# Shaping a minibinder for a bacterial PAS domain-containing protein

The target is a bacterial PAS domain-containing protein.

Target sequence: MDKHEHRAELVSGFLKEQKEIFDLSDQGIYAFLDDDCRVCNSKFAKMLGYDSPEEWFKVNVKGAFPSVFLANKSQQTLVNAYQRAIEKGVGSTIEVTWKKKSGGDVDTTVILVPVAYQGHTFALHFVS

Starting binder: GEEEEAALRQRVESARGMLDVIMRQVPAVFRKRRRERGESGGDDSASYSELPEGLRNLVDYLHATLEANPDVLAALSQEEKDSFFSIFDN

Every structure and binding outcome described here is computed rather than measured.

## The binder's helices and their footing

Problem: What happens with tyrosine in place of the binder's Val21 and arginine in place of Asn57?

Solution: The variant underperforms in silico, so the start remains the working design. Val21 packs against target Ile111 and Phe126, and Asn57 hydrogen-bonds to target Glu17. The variant cannot be placed reliably; tyrosine may be too bulky, but either mutation could be responsible.

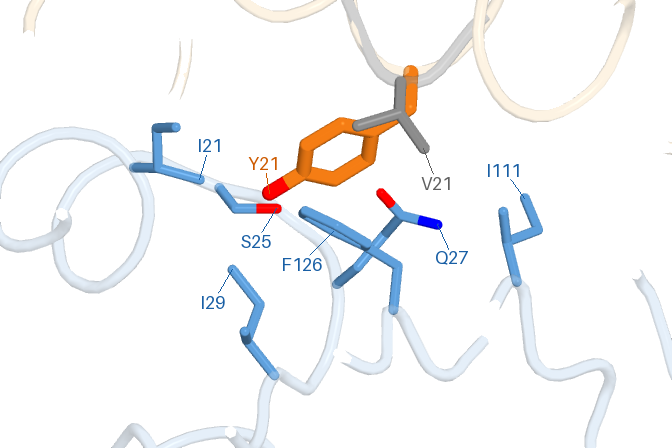
Tyrosine (orange) in place of Val21 (gray), overlaid on the earlier pose near target Ile111 and Phe126 (blue). The close-ups each come from a single predicted structure, whose polar contacts are dashed; a bond that most other predictions lack is treated as absent in the text.

Problem: How does phenylalanine in place of binder Leu58 fare?

Solution: It is predicted to destabilize the complex. Leucine, on helix 2, rests against target Phe126, whereas phenylalanine leaves the pose uncertain. Both are hydrophobic, so shape probably matters.

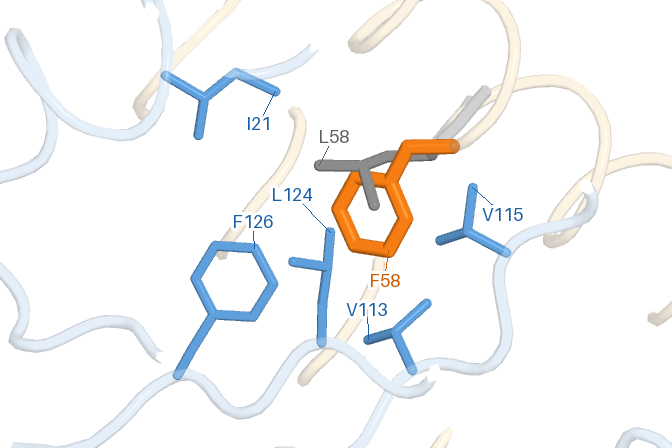
Phenylalanine in place of Leu58, near target Val113 and Phe126.

Problem: What about glycine in place of binder Leu58, with tryptophan in place of Tyr61?

Solution: This is expected to be a far weaker binder. Tyr61 normally covers target Val113 and Pro114 and hydrogen-bonds to the Gly91 backbone. No dependable pose emerges, perhaps because leucine's packing and tyrosine's hydroxyl vanish together.

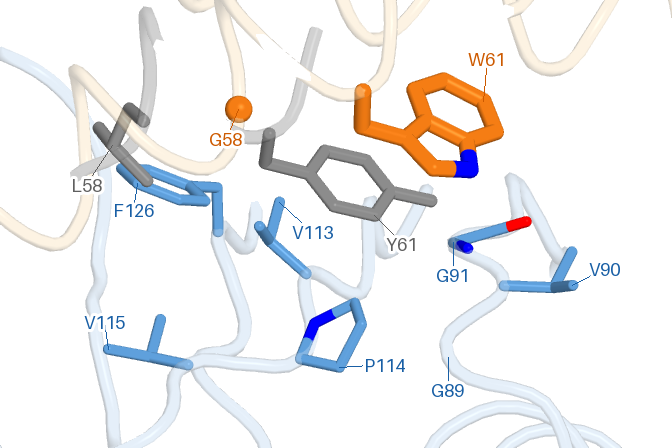
Glycine in place of Leu58 and tryptophan in place of Tyr61, near target Pro114 and Phe126.

Problem: Does phenylalanine in place of binder Glu13 help?

Solution: It underperforms in silico. Glu13, on helix 1, only grazes target Thr93, and the variant's placement is unclear, so contacts do not explain the loss.

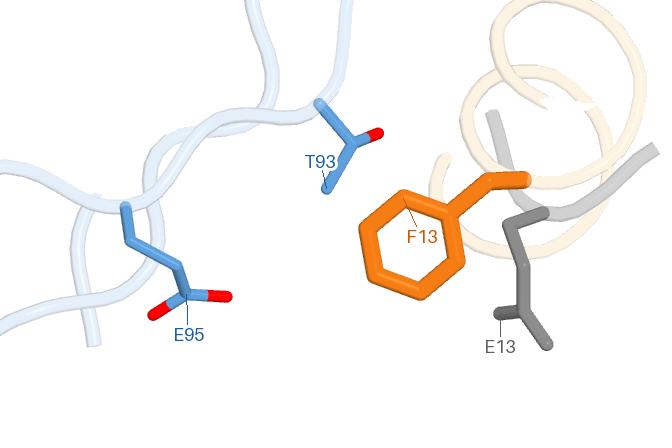
Phenylalanine in place of Glu13, near target Thr93 and Glu95.

Problem: What follows from isoleucine in place of binder Arg33 and tyrosine in place of Leu58?

Solution: The pair is predicted to destabilize the complex. Isoleucine cannot keep arginine's salt bridge to target Glu20, and tyrosine may crowd target Phe126. The pose is unresolved, and the effects cannot be separated.

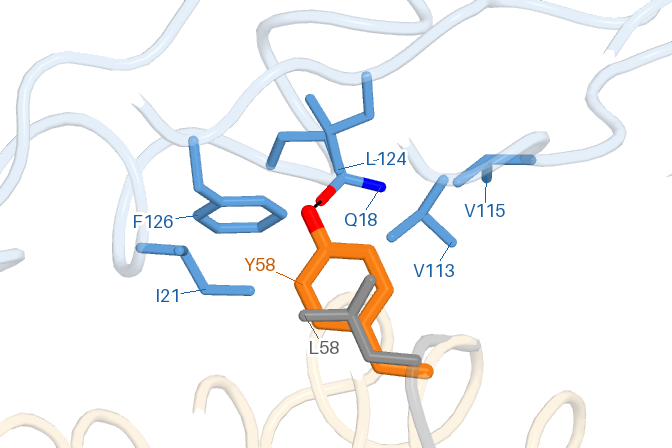
Tyrosine in place of Leu58, near target Ile21 and Phe126.

Problem: How does the binder respond to glutamine in place of Gly54 and serine in place of Asn57?

Solution: Weaker binding is expected. Both original residues hydrogen-bond to target Glu17, glycine backbone to backbone. The variant has no trustworthy pose; glutamine might obstruct that close approach, or serine might fall short.

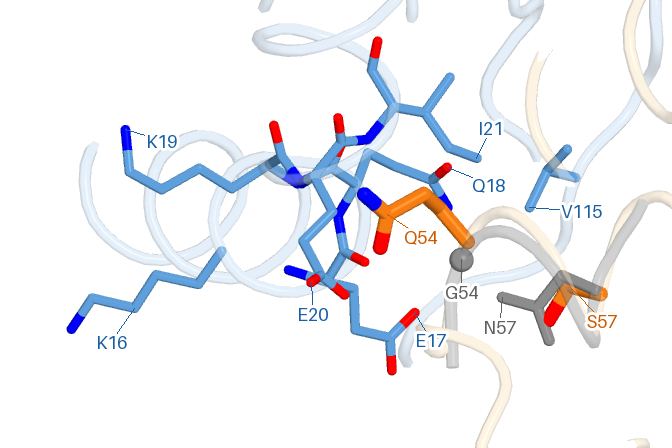
Glutamine in place of Gly54 and serine in place of Asn57, overlaid on the earlier pose near target Glu17.

## Around the target's strands

Problem: What do threonine in place of binder Ser14 and phenylalanine in place of Gln25 achieve?

Solution: Predicted stability is about unchanged, and neither is kept. Threonine preserves serine's contacts with target Ser92 and Thr93 and adds Gly91. Phenylalanine loses a hydrogen bond to target Ser25 but gains packing against Ile21 and Leu24, possibly an even trade.

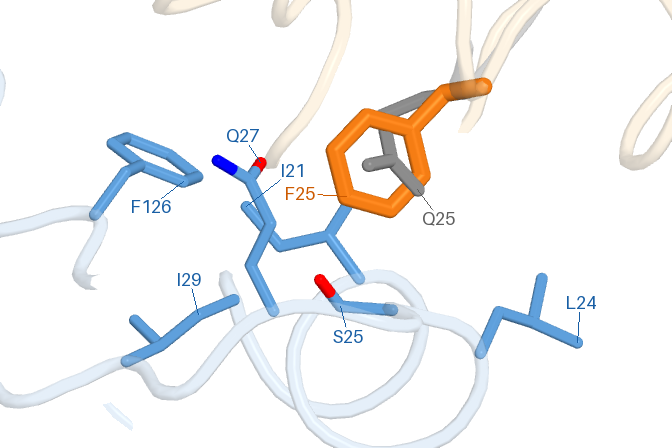
Phenylalanine in place of Gln25, near target Ile21, Leu24 and Ser25.

Problem: What comes of leucine in place of binder Met18 and glutamate in place of Leu58?

Solution: The variant underperforms in silico. The original residues touch target Val113 and Phe126, respectively. The new pose is uncertain, but burying a charge against this hydrophobic surface is a plausible cost.

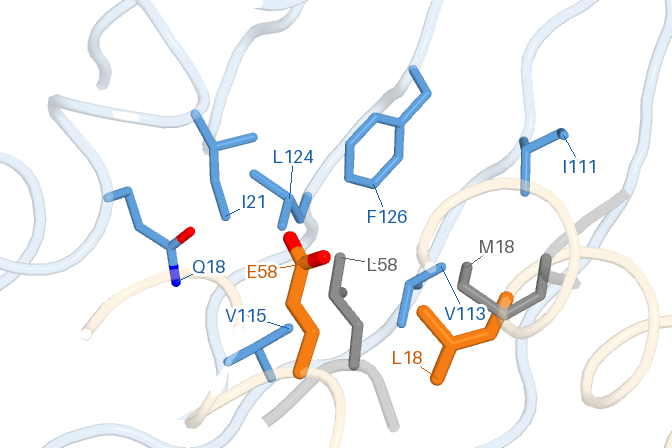
Leucine in place of Met18 and glutamate in place of Leu58, near target Val113 and Phe126.

Problem: How do lysine in place of binder Glu13 and aspartate in place of Ser14 fare?

Solution: They are predicted to stabilize the complex, and both enter the working design. Lysine packs against target Thr93 and forms a salt bridge with Glu95, which glutamate may have repelled. Aspartate keeps serine's contacts, and both new residues hydrogen-bond to Thr93 through their backbones. Binder Gln10 gains a bond to the Thr93 backbone, while Gly54 loses its bond to target Glu17. The credit belongs to the pair.

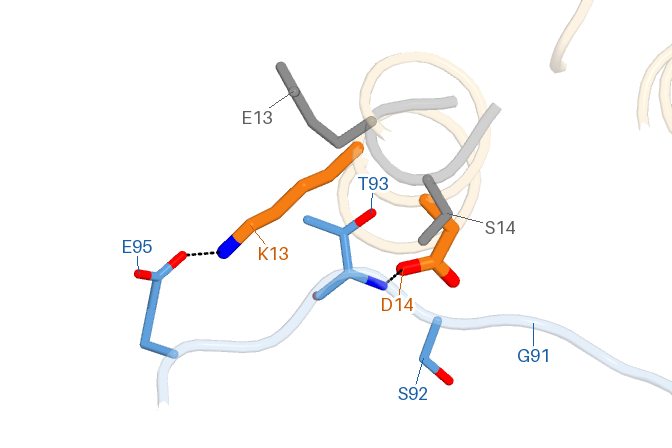
Lysine in place of Glu13 and aspartate in place of Ser14, near target Thr93 and Glu95.

Problem: What happens with proline in place of binder Arg24 and aspartate in place of Leu55?

Solution: A far weaker binder is expected. Arg24 pairs with target Asp26 and touches Gln27, while Leu55 meets target Ile21. No reliable pose remains; proline may distort helix 1, and aspartate is probably a poor partner for isoleucine.

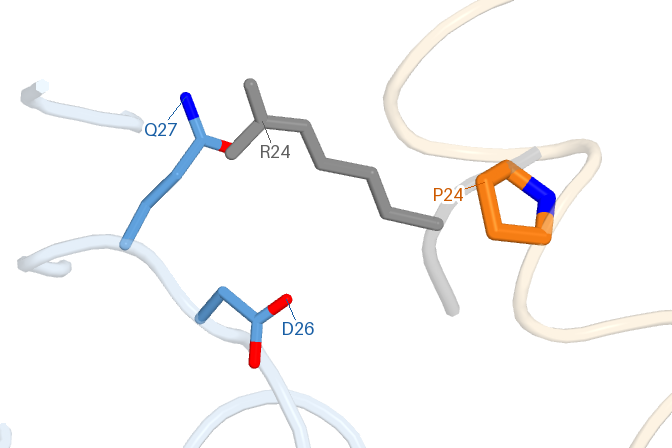
Proline in place of Arg24, near target Asp26 and Gln27.

Problem: Does arginine in place of binder Gln10 help?

Solution: It underperforms in silico. Glutamine's hydrogen bond to the target's Thr93 backbone disappears, and arginine finds no lasting partner. Binder Asp14 also loses its backbone's bond to Thr93, and Leu55 leaves target Ile21.

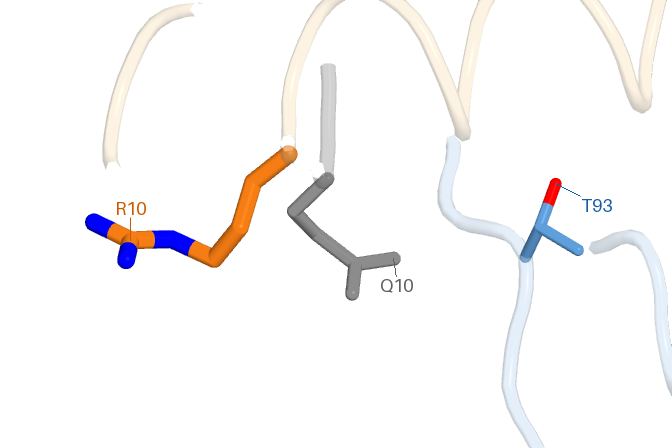
Arginine in place of Gln10, near target Thr93.

Problem: And uncharged methionine in place of binder Gln10?

Solution: This is also predicted to destabilize the complex. The same contacts go, along with the bridge from binder Lys13 to target Glu95. Together, these trials suggest that glutamine's amide helps seat helix 1.

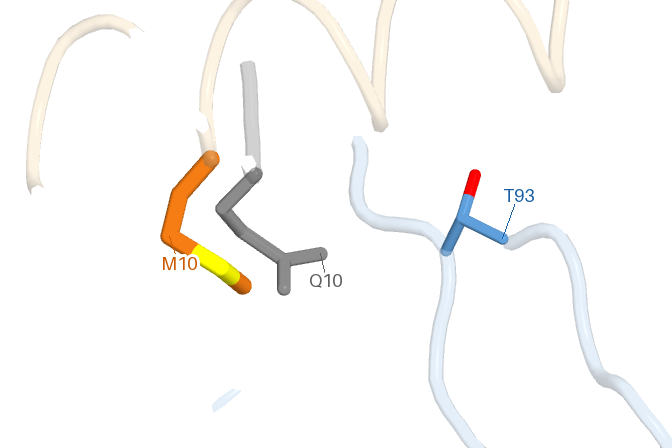
Methionine in place of Gln10, near target Thr93.

Problem: What does asparagine in place of binder Asp14 do?

Solution: It is expected to give a weaker binder. Asparagine touches target Gly91 and Ser92 and bonds to the backbones of Gly91 and Thr93, but its own backbone no longer bonds to Thr93. That bond, or aspartate's charge, may matter more than added contacts.

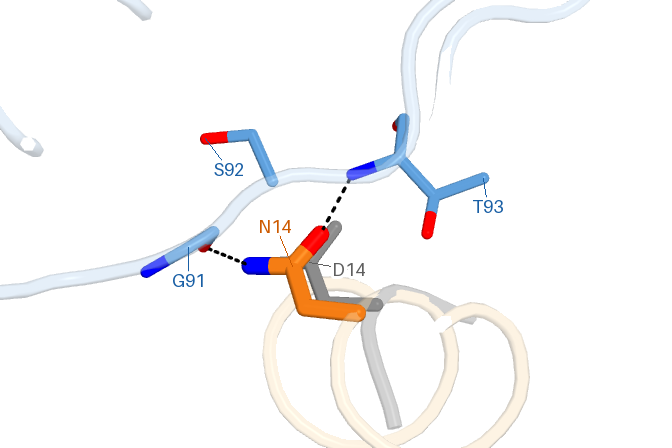
Asparagine in place of Asp14, near target Gly91, Ser92 and Thr93.

## Along the target's helix

Problem: How does phenylalanine in place of binder Lys32 fare?

Solution: It performs about equally in silico and is not kept. Both side chains lean on target Leu24, so lysine's hydrocarbon stem may already suffice.

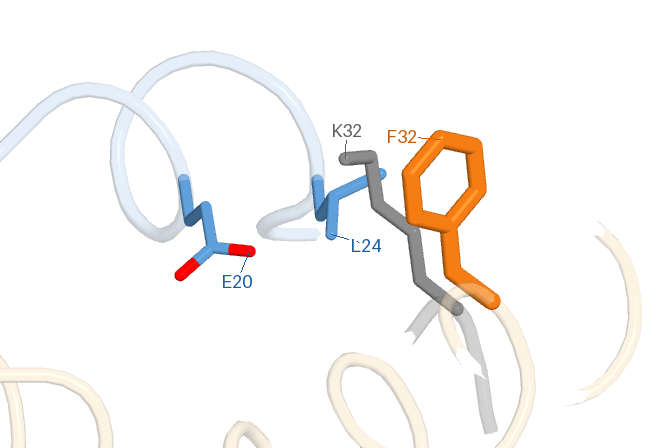
Phenylalanine in place of Lys32, near target Glu20 and Leu24.

Problem: What about lysine in place of binder Asn57?

Solution: This is expected to be a far stronger binder and becomes the working design. Asparagine by now only brushes target Glu17 and Val115. Lysine packs against both, forms a salt bridge with Glu17 and hydrogen-bonds to the target's Ala116 backbone. Its reach and charge probably explain the gain, which comes despite binder Leu58 losing a contact with target Val113.

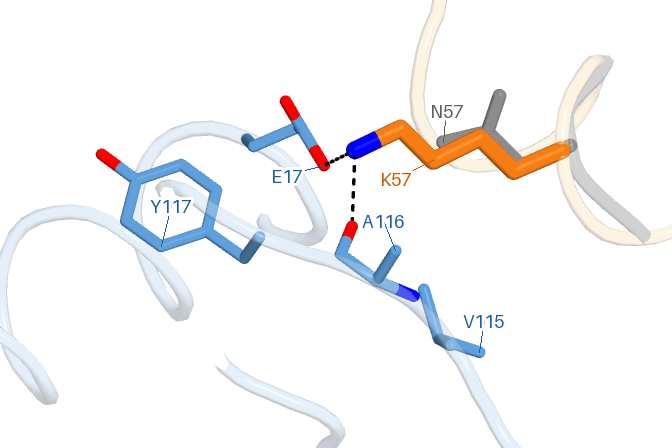
Lysine in place of Asn57, near target Glu17, Val115 and Ala116.

Problem: What follows from leucine in place of both Met18 and Gln25 in the binder?

Solution: The pair outperforms the working design in silico and is carried forward. Leu18 keeps methionine's contact with target Val113, which binder Leu58 also regains. Leu25 still meets target Ile21 and Ser25, without glutamine's hydrogen bond. A better hydrophobic fit is plausible, though neither mutation is tested alone. Leu18's presence here also suggests that glutamate at 58 caused the earlier pair's loss.

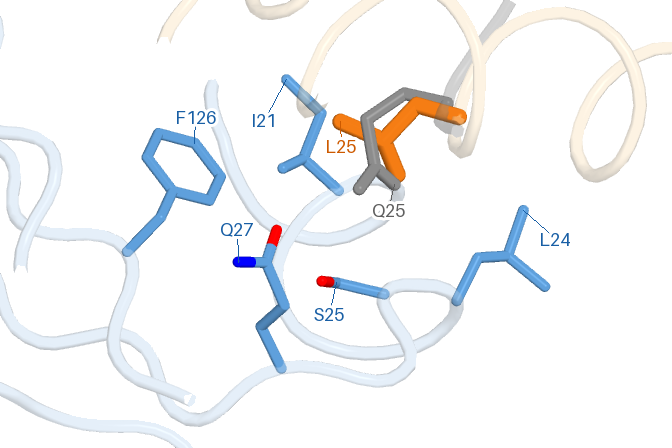
Leucine in place of Gln25, near target Ile21 and Ser25.

## The strand surface and a binder loop

Problem: How does the binder respond to leucine in place of both Gly17 and Tyr61?

Solution: The change is predicted to destabilize the complex. Leu17 packs against target Thr93 and Ile111, which glycine hardly reaches. Leu61 retains tyrosine's packing but lacks its bond to target Gly91. Binder Lys13 and Asp14 lose their backbone bonds to Thr93, although Asp14 gains a side-chain bond. The lost bonds may outweigh the added packing.

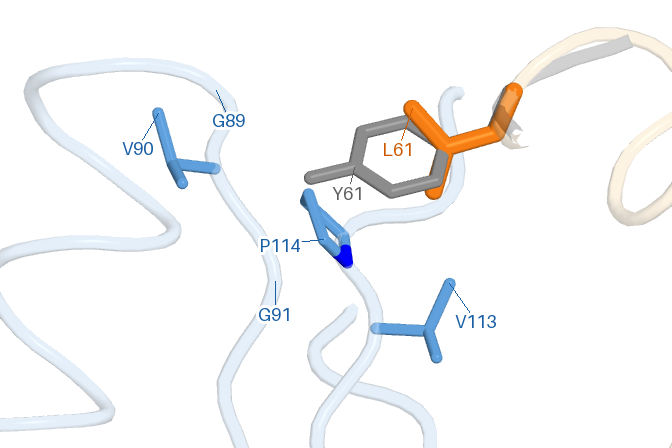
Leucine in place of Tyr61, near target Gly91, Val113 and Pro114.

Problem: What comes of asparagine in place of binder Asp14 with serine in place of Gly17?

Solution: The variant underperforms by a wide margin in silico. It has no credible pose to compare with aspartate's hold on target Ser92 and Thr93. Asparagine alone is unfavorable in an earlier trial, and serine may add crowding near target Ile111.

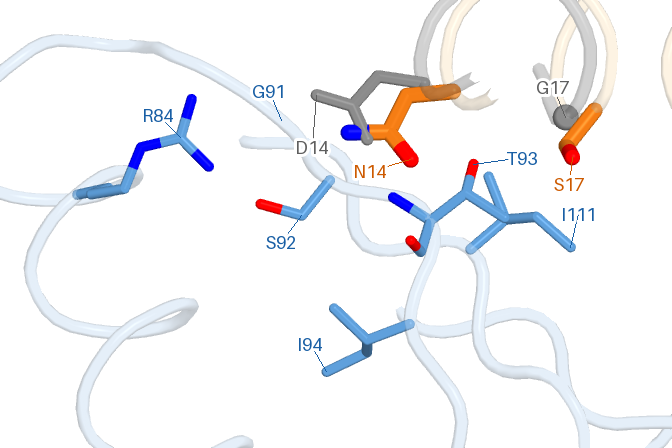
Asparagine in place of Asp14 and serine in place of Gly17, overlaid on the earlier pose near target Thr93 and Ile111.

Problem: What does threonine in place of binder Ser45 do?

Solution: Predicted binding stays about level, and serine is retained. Neither residue makes lasting contact with the target from this loop, which probably explains the indifference.

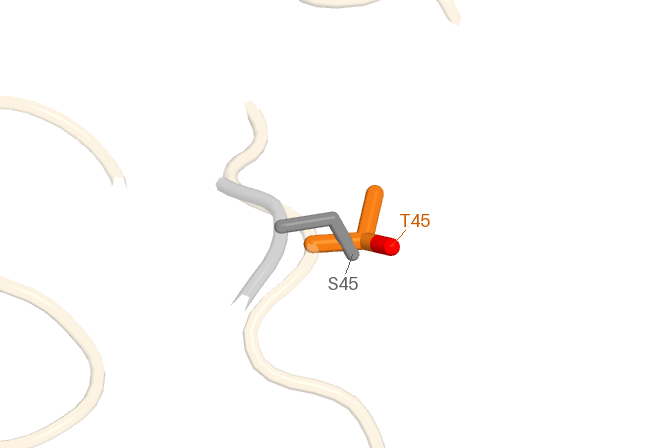
Threonine in place of Ser45, with no target residue close enough to show.

## The whole interface

The best design of the series carries Lys13, Asp14, Leu18, Leu25 and Lys57, and is expected to be a far stronger binder than the start.

Final binder: GEEEEAALRQRVKDARGLLDVIMRLVPAVFRKRRRERGESGGDDSASYSELPEGLRKLVDYLHATLEANPDVLAALSQEEKDSFFSIFDN

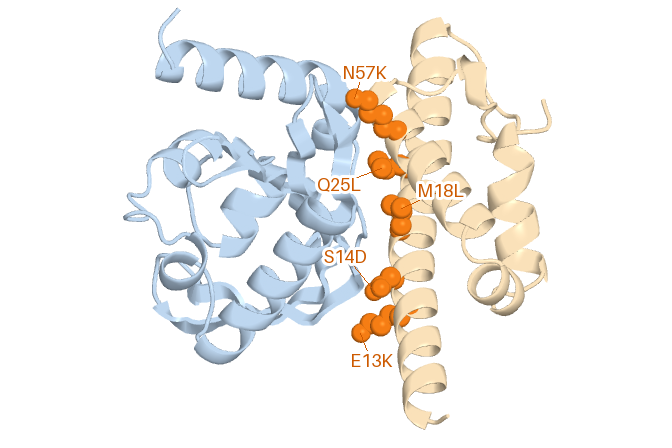
The final complex, with the target pale blue, the binder pale orange and side chains that differ from the start as orange spheres.

The predictions favor polar partners along the target strand from Ser92 to Glu95: glutamine at binder position 10, lysine at 13 and aspartate at 14. The clearest single gain is a long, positive side chain at 57, reaching target Glu17 and the Ala116 backbone.

Against target Ile21, Ile111, Val113 and Phe126, they favor moderately sized aliphatic residues: binder Leu18, Val21, Leu25, Leu55 and Leu58. Binder Tyr61 adds both packing and a hydrogen bond, while Arg24 and Arg33 pair with target Asp26 and Glu20. Of these, only Leu58 is tested alone.

The predictions argue against rings, glycine or negative charge at binder position 58, aspartate at 55, proline at 24 and disturbing the bonds around target Thr93, though much of that evidence comes from paired mutations.